Side-chain replacements in an antibody Fv modelled against a PTS EIIA domain

The antibody covered a surface of the target, a PTS EIIA type-1 domain-containing protein from Idiomarina, where a short helix ran into a tryptophan-bearing loop. On one side lay strands rich in aromatic residues, and on the other a group of charged side chains. All structures and binding outcomes described here were predicted by computation, and none came from an experiment.

Target sequence: MPAFSLLAPCSGRLVDSSHHPSPLIRAHWLGRTTCIDVSSNQLLAPTAAKVDYVSPAGNFIHLLSSQHGRIMLFLGAYEQSTKIPAIQRHISSGNEVERGAPLLSLNQTLLRQQTNLYNLMAVILQPNIEFDTLTLRNSGAVTALESELVIQKDVS

Starting Fv sequences: VH: QVQLQQSGPRLVRPSQTLSLTCAISGDSITTNGTEWSWIRQSPSRGLEWLGRTIYVFIWLNKYAVSVESRITVNPDTSRNQFTLQLNSVTPEDTALYYCARSHFGYGDEEFKAYWGQGTLVTVSS VL: QSALTQPASVSGSPGQSITISCTGTSSEIENLEYVHWYQQHPDKAPKVLLYETSKRASGVSSRFSGSKSGNTASLTISGLQAEDQADYHCQSYTRYARLVFGGGTKLTVL

Predicted structure:
């Protein structure tokens, strides 16, 4: 097993962060980042964590994991919105979640109808350990809780 | 027009805490996606970024490794200002200190940065 | 030691073109797409000249241009003028969302 293992929180296709419409995400201002063009109807906790903060609309989630450090999950370009009809929140700030706990339900039909939403989930990491030997995947398909997001570099 | 006005002491003794304040006019400190930084400048090290706070629904801090054990950057929304606290200063902390606001909006919005006037802080006994 | 290296000084005569380089020298600098350039005259705070490597800030002359190749960003000043005499700083971001400045370049106009 890799020393640092993080599973995808949703299914979809990985997209490099350079394609994100937000310059905060493209420039990694919040941390090392990969993006998922989401195709699934749920966002699941990728690891056991405390929910430090979740925005009212559910589009920004800050997780604290003793194993992985800080993980932020940031959907789309709804930074200013207080309600997003395509998103149902299942968690509140202060909750503790196990891996696989539902965080959001996503209505893909409604999500695709919104003209300024690209359906990108930014997965942002501020890990507890040095990250120099790890690479975030930036392409290919992922399946929730089955696909790894991190590739550990050759240790031989 | 966005303006940043600095205040704080110009002389601090070694081992004390350096505290500087940056007051903002012409914008709100809670503008989403706005980065609030402290930067210092000295002849020997040039411009050195110390830390920032950024508002993205919540305040998220990041500090330079060289000072992260001693530094705090705090927003104060009620006064529309942010502060630097640098603990346990030494003469090597002598520098011209700037606060700065950076905003990088979505899409094609222009990056804008506004700097305070600078505060020369001397650390000596 | 900065993760961004600039030459300490550059000089040129009025009307000439000069280029100031900014080179990433650390594994922490993997993305030069967000290099900002600042101009600083004596006793003044820096001001933004270019952002996102090549985009000019409002009010900045088209004599200033920026580019990148590999792990080096470049600021080019064409038609050099006396008022261009200043310090020039590049700035980027590390992979851990820390800001980093280059060491600065003093431009002298002869």
């Amino acid at each position: 097993m890799p020393a640092f293992s993080l599973l995808a929180p949703c299914s979809g296709r990985l997209v490099d962060s350079s394609h994100h419409p937000s310059p905060l995400i493209r420039a990694h201002w919040l941390g090392r980042t990969t993006c998922i063009d989401v195709s699934s109807n749920q966002l699941l906790a990728p690891t056991a964590a405390k929910v430090d903060y979740v925005s009212p609309a559910g589009n920004f989630i800050h997780l604290l994991s003793s194993q992985h450090g800080r993980i932020m999950l940031f959907l789309g370009a709804y930074e200013q919105s207080t309600k997003i009809p395509a998103i149902q929140r299942h968690i509140s700030s202060g909750n503790e979640v196990e891996r696989g706990a539902p965080l959001l339900s996503l209505n893909q039909t409604l999500l695709r109808q919104q003209t300024n939403l690209y359906n990108l989930m930014a997965v942002i990491l501020q890990p507890n350990i040095e990250f120099d030997t790890l690479t975030l995947r930036n392409s290919g398909a992922v399946t929730a809780l089955e696909s790894e997001l991190v590739i550990q570099k050759d240790v031989s | 027009q966005v303006q940043l006005q600095q205040s704080g002491p110009r002389l601090v003794r070694p081992s004390q805490t350096l505290s500087l304040t940056c007051a903002i006019s012409g914008d709100s400190i809670t503008t989403n996606g706005t980065e609030w930084s402290w930067i210092r400048q000295s002849p020997s090290r040039g411009l050195e970024w110390l830390g920032r706070t950024i508002y993205v629904f919540i305040w998220l801090n990041k500090y330079a490794v060289s000072v992260e054990s001693r530094i705090t950057v705090n927003p104060d929304t009620s006064r529309n200002q942010f502060t630097l606290q640098l603990n346990s200063v030494t003469p090597e902390d002598t520098a011209l200190y700037y606060c700065a606001r950076s905003h990088f909006g979505y899409g094609d919005e222009e990056f804008k940065a506004y700097w305070g006037q600078g505060t020369l802080v001397t650390v000596s006994s | 030691q900065s993760a961004l290296t600039q030459p300490a000084s550059v000089s040129g005569s009025p009307g000439q073109s000069i280029t100031i380089s900014c080179t990433g020298t650390s594994s922490e600098i993997e993305n030069l797409e967000y290099v900002h350039w600042y101009q600083q005259h004596p006793d003044k705070a820096p001001k933004v000249l270019l952002y996102e490597t090549s985009k000019r800030a409002s009010g900045v002359s088209s004599r200033f241009s920026g580019s990148k190749s590999g792990n080096t960003a470049s600021l080019t000043i064409s038609g050099l003028q006396a008022e261009d005499q200043a310090d020039y700083h590049c700035q980027s971001y590390t992979r851990y969302a820390r800001l980093v400045f280059g060491g600065g370049t003093k431009l002298t106009v002869l």

Residues were numbered sequentially along each chain, without an antibody numbering scheme. Antibody residues are labelled heavy-chain or light-chain, and all others belong to the target. Each candidate was made from the running best, initially the starting design, and compared with it.

The first candidate carried heavy-chain F57L in CDR-H2, where the phenylalanine lay against target Y53, S55, F60, F74 and E79. Computed binding went down sharply, and the antibody could no longer be placed reliably on the target. Leucine is hydrophobic but smaller and lacks a flat ring, so this aromatic patch probably required more than hydrophobicity alone.

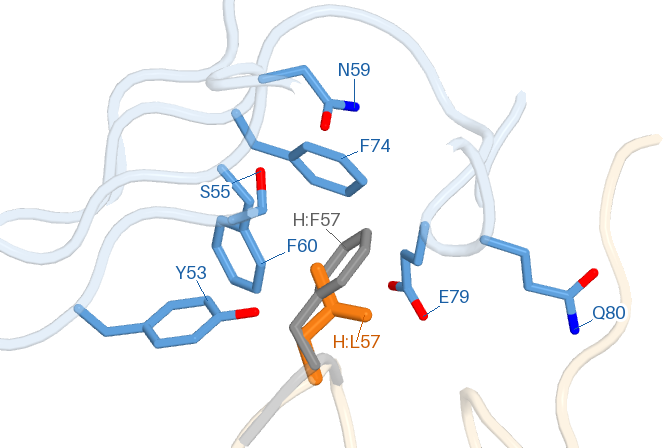
Heavy-chain F57L beside target Y53, F60 and F74, with the old side chain in gray, the new one in orange and target residues in blue. Only one of the repeated predictions is pictured each time, with dashes for its possible hydrogen bonds; the text follows the consensus of the predictions, so the two can differ.

The next candidate combined heavy-chain F57T + light-chain Y34E. The phenylalanine occupied the aromatic patch, while the CDR-L1 tyrosine hydrogen-bonded to R26 and rested against R26 and A27 in the target helix. Again computed binding went down by a wide margin, with no dependable model of the complex. Loss of the phenylalanine ring may have been sufficient, and the effect of the glutamate could not be separated from it.

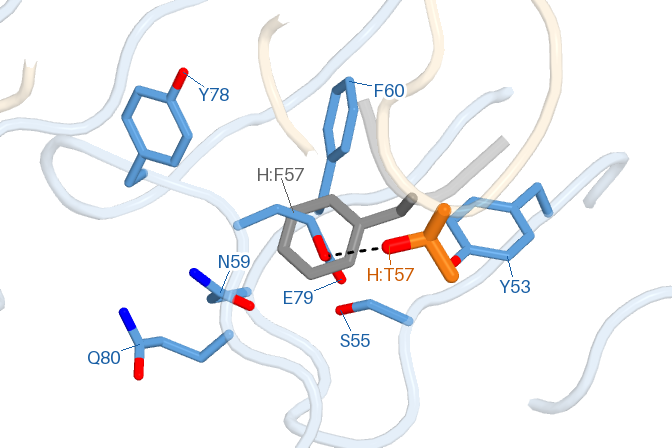
Heavy-chain F57T among target Y53, S55, F60 and Y78.

In heavy-chain F104Q + light-chain R95H, the CDR-H3 phenylalanine had touched P23 and W29. The CDR-L3 arginine had formed a salt bridge with D132 while lying against the like-charged R32. Computed binding went down. The glutamine kept only P23, although heavy-chain F111 now reached W29, and the histidine touched and hydrogen-bonded to R32 but made no salt bridge. The lost ring contact, the lost charge pair or both could have accounted for the decline.

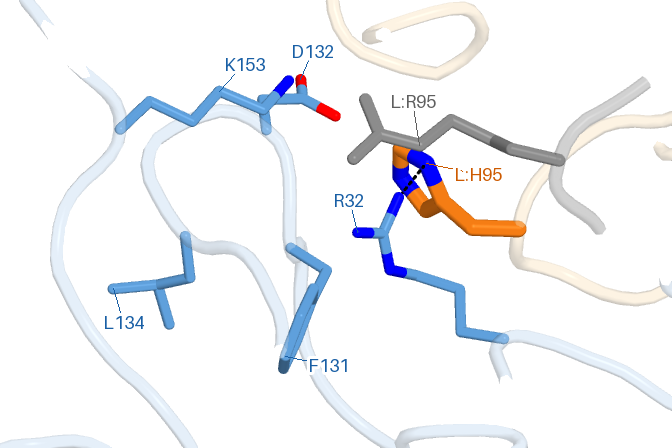
Light-chain R95H near target R32, F131 and D132.

Heavy-chain R52V replaced a CDR-H2 arginine that hydrogen-bonded to the backbone of W29. Computed binding was essentially unchanged, and the starting design remained the running best. The valine and heavy-chain I54 both settled against W29, and heavy-chain E35 gained a hydrogen bond to it. These contacts may have offset the bond that was removed.

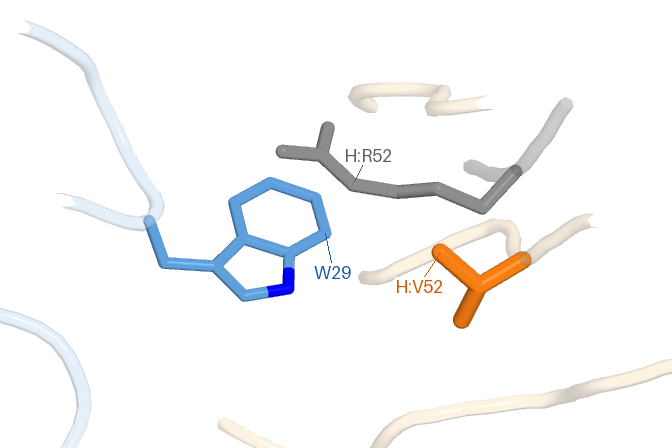
Heavy-chain R52V next to target W29.

Light-chain A97Q lengthened a CDR-L3 side chain that touched W29 and L30. Computed binding went up, and this candidate became the running best. The glutamine retained both neighbours and extended to G31, which suggested that it filled space the alanine could not reach.

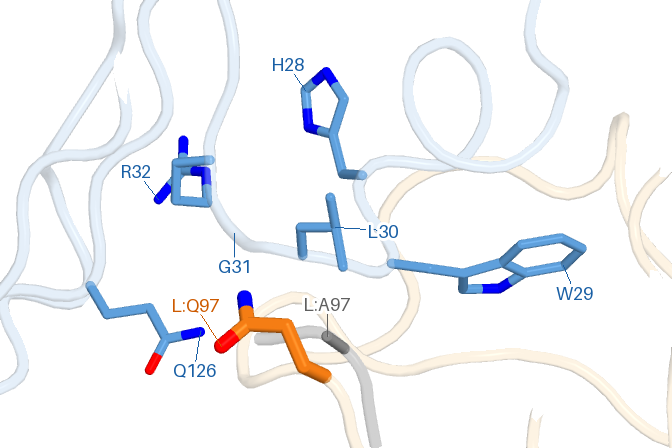
Light-chain A97Q alongside target W29, L30 and G31.

In the same loop, light-chain Y93L replaced a tyrosine that, in the running best, leaned on W29. Here too computed binding went up, and the replacement was carried forward with light-chain A97Q. The leucine also lay against W29. A smaller nonpolar side chain may have fitted the indole more comfortably, but the contacts alone did not explain the gain.

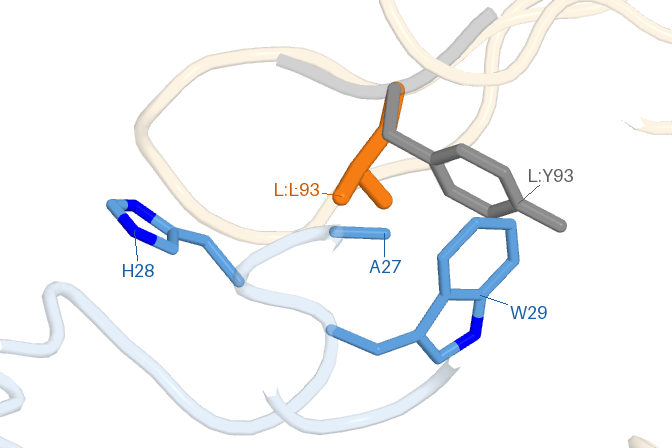
Light-chain Y93L near target A27, H28 and W29.

Heavy-chain I54W was introduced in CDR-H2, where the isoleucine contacted L24 and L30. Computed binding went down steeply. The tryptophan kept those partners and added W29, while light-chain Q97 lost its contact with W29. The large ring probably crowded this part of the interface, so that touching more of the target did not amount to a better fit.

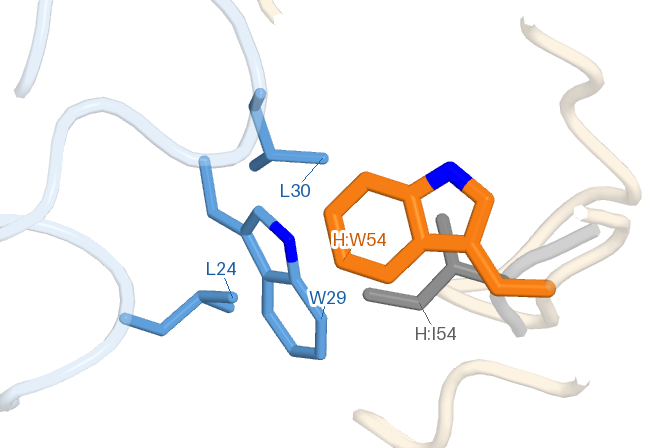
Heavy-chain I54W among target L24, W29 and L30.

Light-chain Q97G removed the side chain that spanned W29, L30 and G31. With this replacement computed binding went down. Glycine only grazed W29, and it may also have loosened the loop. Together with the earlier comparison against alanine, the result suggested that side-chain reach mattered here.

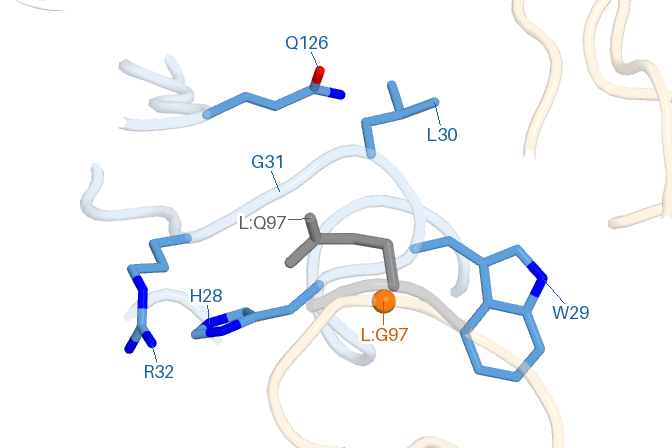
Light-chain Q97G beside target W29, L30 and G31.

Heavy-chain F104L + light-chain Q97H altered the same glutamine together with the CDR-H3 phenylalanine, which at this stage touched L24 and W29 and hydrogen-bonded through its backbone to Y78. Computed binding went down for the pair. The leucine held L24 and W29 without the bond to Y78, and the histidine shifted to G31 and R32, hydrogen-bonding to the R32 backbone. Heavy-chain E35 gained contact with W29 and the light-chain R95 backbone bonded to R32, but heavy-chain I54 lost L24 and light-chain L93 lost W29. The new polar bonds apparently did not repay the disturbed nonpolar packing, although neither replacement could be blamed alone.

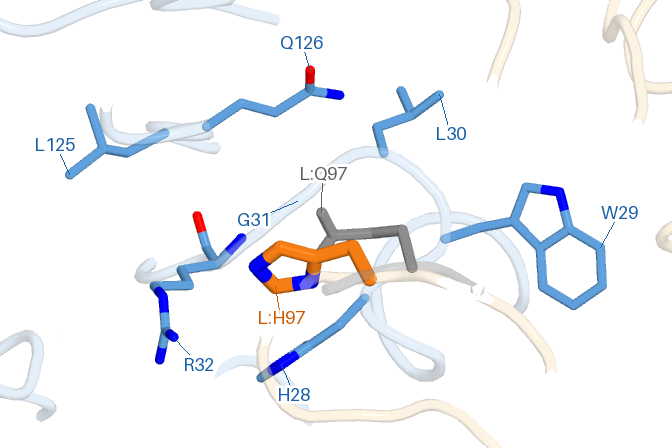
Light-chain Q97H with target W29, L30, G31 and R32.

Heavy-chain T30S + Y55F changed two peripheral residues: a CDR-H1 threonine with no persistent target contact and a CDR-H2 tyrosine that only brushed Q80. Computed binding went up, and both replacements entered the running best. The serine likewise made no lasting contact, the phenylalanine still only brushed Q80, and light-chain Q97 lost its contact with W29. The contacts offered no explanation for the improvement, and the share of each replacement remained unknown.

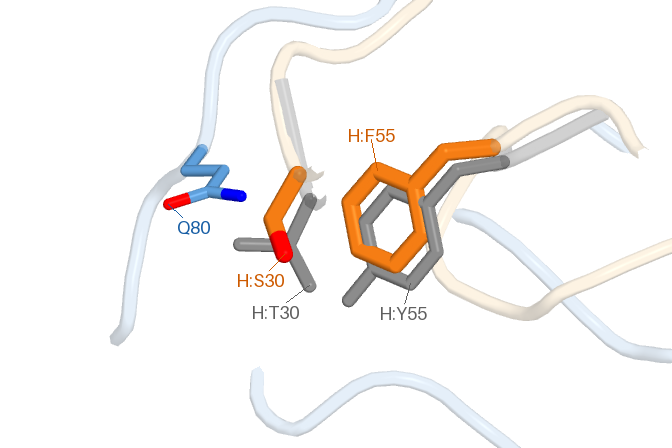
Heavy-chain T30S + Y55F, shown with target Q80.

Heavy-chain E35Y + F57V replaced the CDR-H1 glutamate, by now hydrogen-bonded to W29, and the phenylalanine seated against Y53, S55, F60, F74 and Y78. Computed binding went down greatly, and no trustworthy arrangement of the complex emerged. This matched the other candidates that lacked the phenylalanine ring, though the new tyrosine may also have contributed.

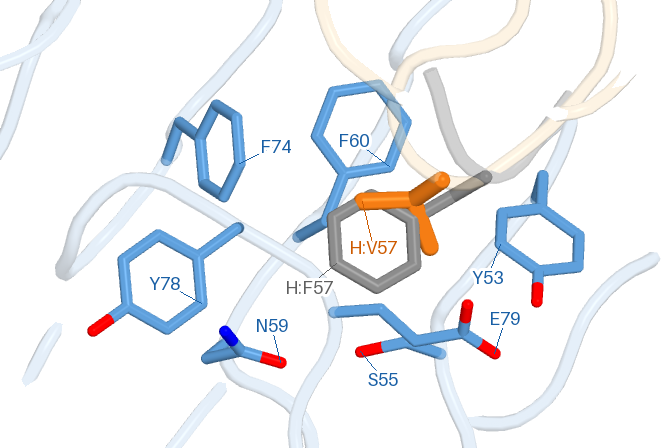
Heavy-chain F57V facing target Y53, F60, F74 and Y78.

Within CDR-H2, heavy-chain I54V + L60Q exchanged the isoleucine lying on L24 and L30 and a leucine in marginal contact with L30, H62 and M72. Relative to the running best, computed binding went down. The glutamine rested on M72, but the valine kept just a faint contact with L30. Heavy-chain F57 also lost Y53, and light-chain R95 approached the like-charged K153. Since tryptophan had also fared poorly, isoleucine may have been near the preferred size for its site, although the valine was not examined alone.

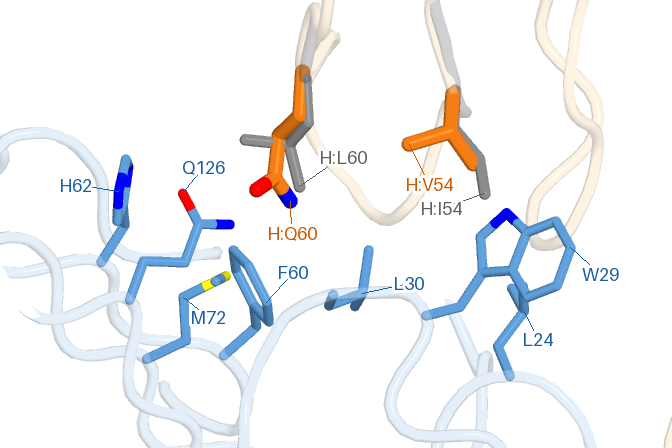
Heavy-chain I54V + L60Q near target L24, L30, H62 and M72.

Heavy-chain E35W changed only the glutamate that hydrogen-bonded to W29. Computed binding went down. The tryptophan lay against L24 and W29 without that bond, heavy-chain R52 lost its hydrogen bond to the W29 backbone, and light-chain E30 lost a salt bridge with K153. The added bulk probably displaced polar interactions worth more than the new packing.

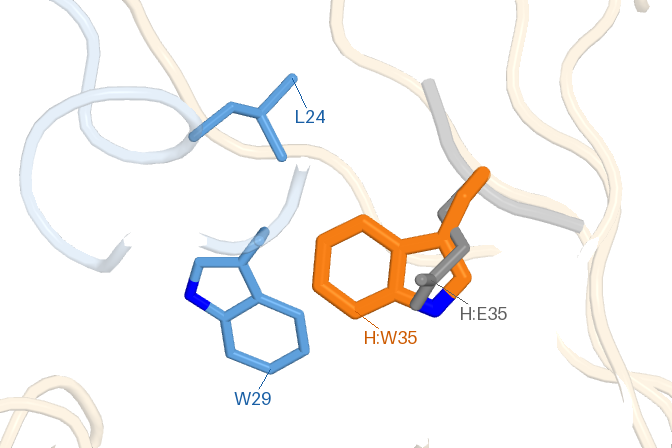
Heavy-chain E35W beside target L24 and W29.

Heavy-chain Y106F removed the hydroxyl from a CDR-H3 tyrosine that touched P21, S22, A77 and L117. Computed binding stayed about level, and the replacement was not retained. The phenylalanine kept A77 and L117 but traded P21 and S22 for Y78. Elsewhere, heavy-chain N32 gained Q80, heavy-chain F57 gained E79, and light-chain R95 no longer rested on R32. The hydroxyl appeared dispensable, with gains and losses roughly balanced.

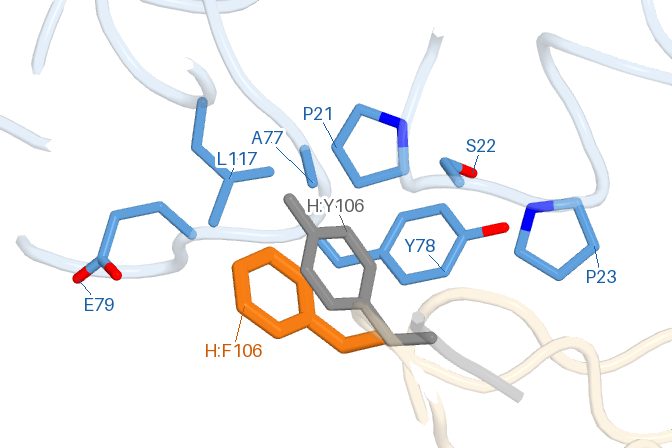
Heavy-chain Y106F among target P21, S22, A77, Y78 and L117.

The best design overall carried heavy-chain T30S + Y55F and light-chain Y93L + A97Q. Its computed binding had gone up by a large margin from the start, and its interface was predicted with confidence.

Final Fv sequences: VH: QVQLQQSGPRLVRPSQTLSLTCAISGDSISTNGTEWSWIRQSPSRGLEWLGRTIFVFIWLNKYAVSVESRITVNPDTSRNQFTLQLNSVTPEDTALYYCARSHFGYGDEEFKAYWGQGTLVTVSS VL: QSALTQPASVSGSPGQSITISCTGTSSEIENLEYVHWYQQHPDKAPKVLLYETSKRASGVSSRFSGSKSGNTASLTISGLQAEDQADYHCQSLTRYQRLVFGGGTKLTVL

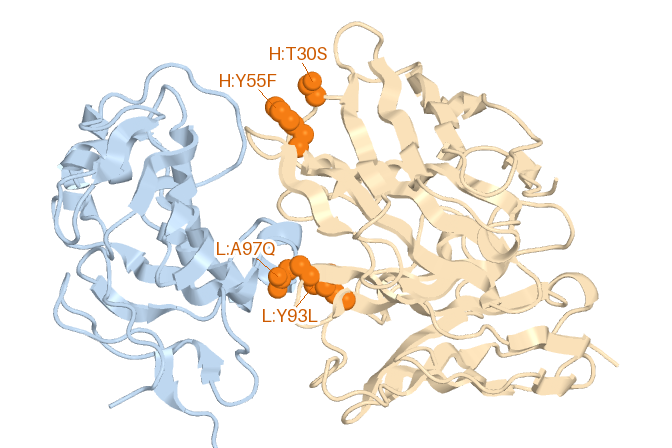
The whole final complex, with the target in pale blue, the antibody in pale orange and the side chains that differ from the start as orange spheres.

Taken together, the predictions favored a binder that covered the target's aromatic strands and fitted closely around W29. The clearest preference was for phenylalanine at heavy-chain position 57, against Y53, F60 and F74, with heavy-chain I58 alongside. Around W29 and its neighbours, they favored isoleucine at heavy-chain 54, leucine at light-chain 93, glutamine at light-chain 97 and a hydrogen-bonding glutamate at heavy-chain 35. Support for heavy-chain F104, for light-chain R95 opposite D132, and for the peripheral heavy-chain S30 and F55 came only from paired replacements. Heavy-chain position 52 tolerated valine, and heavy-chain 106 accepted either tyrosine or phenylalanine. The predictions argued against removing the ring at heavy-chain 57, stripping the side chain from light-chain 97, or placing tryptophan at heavy-chain 35 or 54, where extra bulk beside W29 lowered computed binding.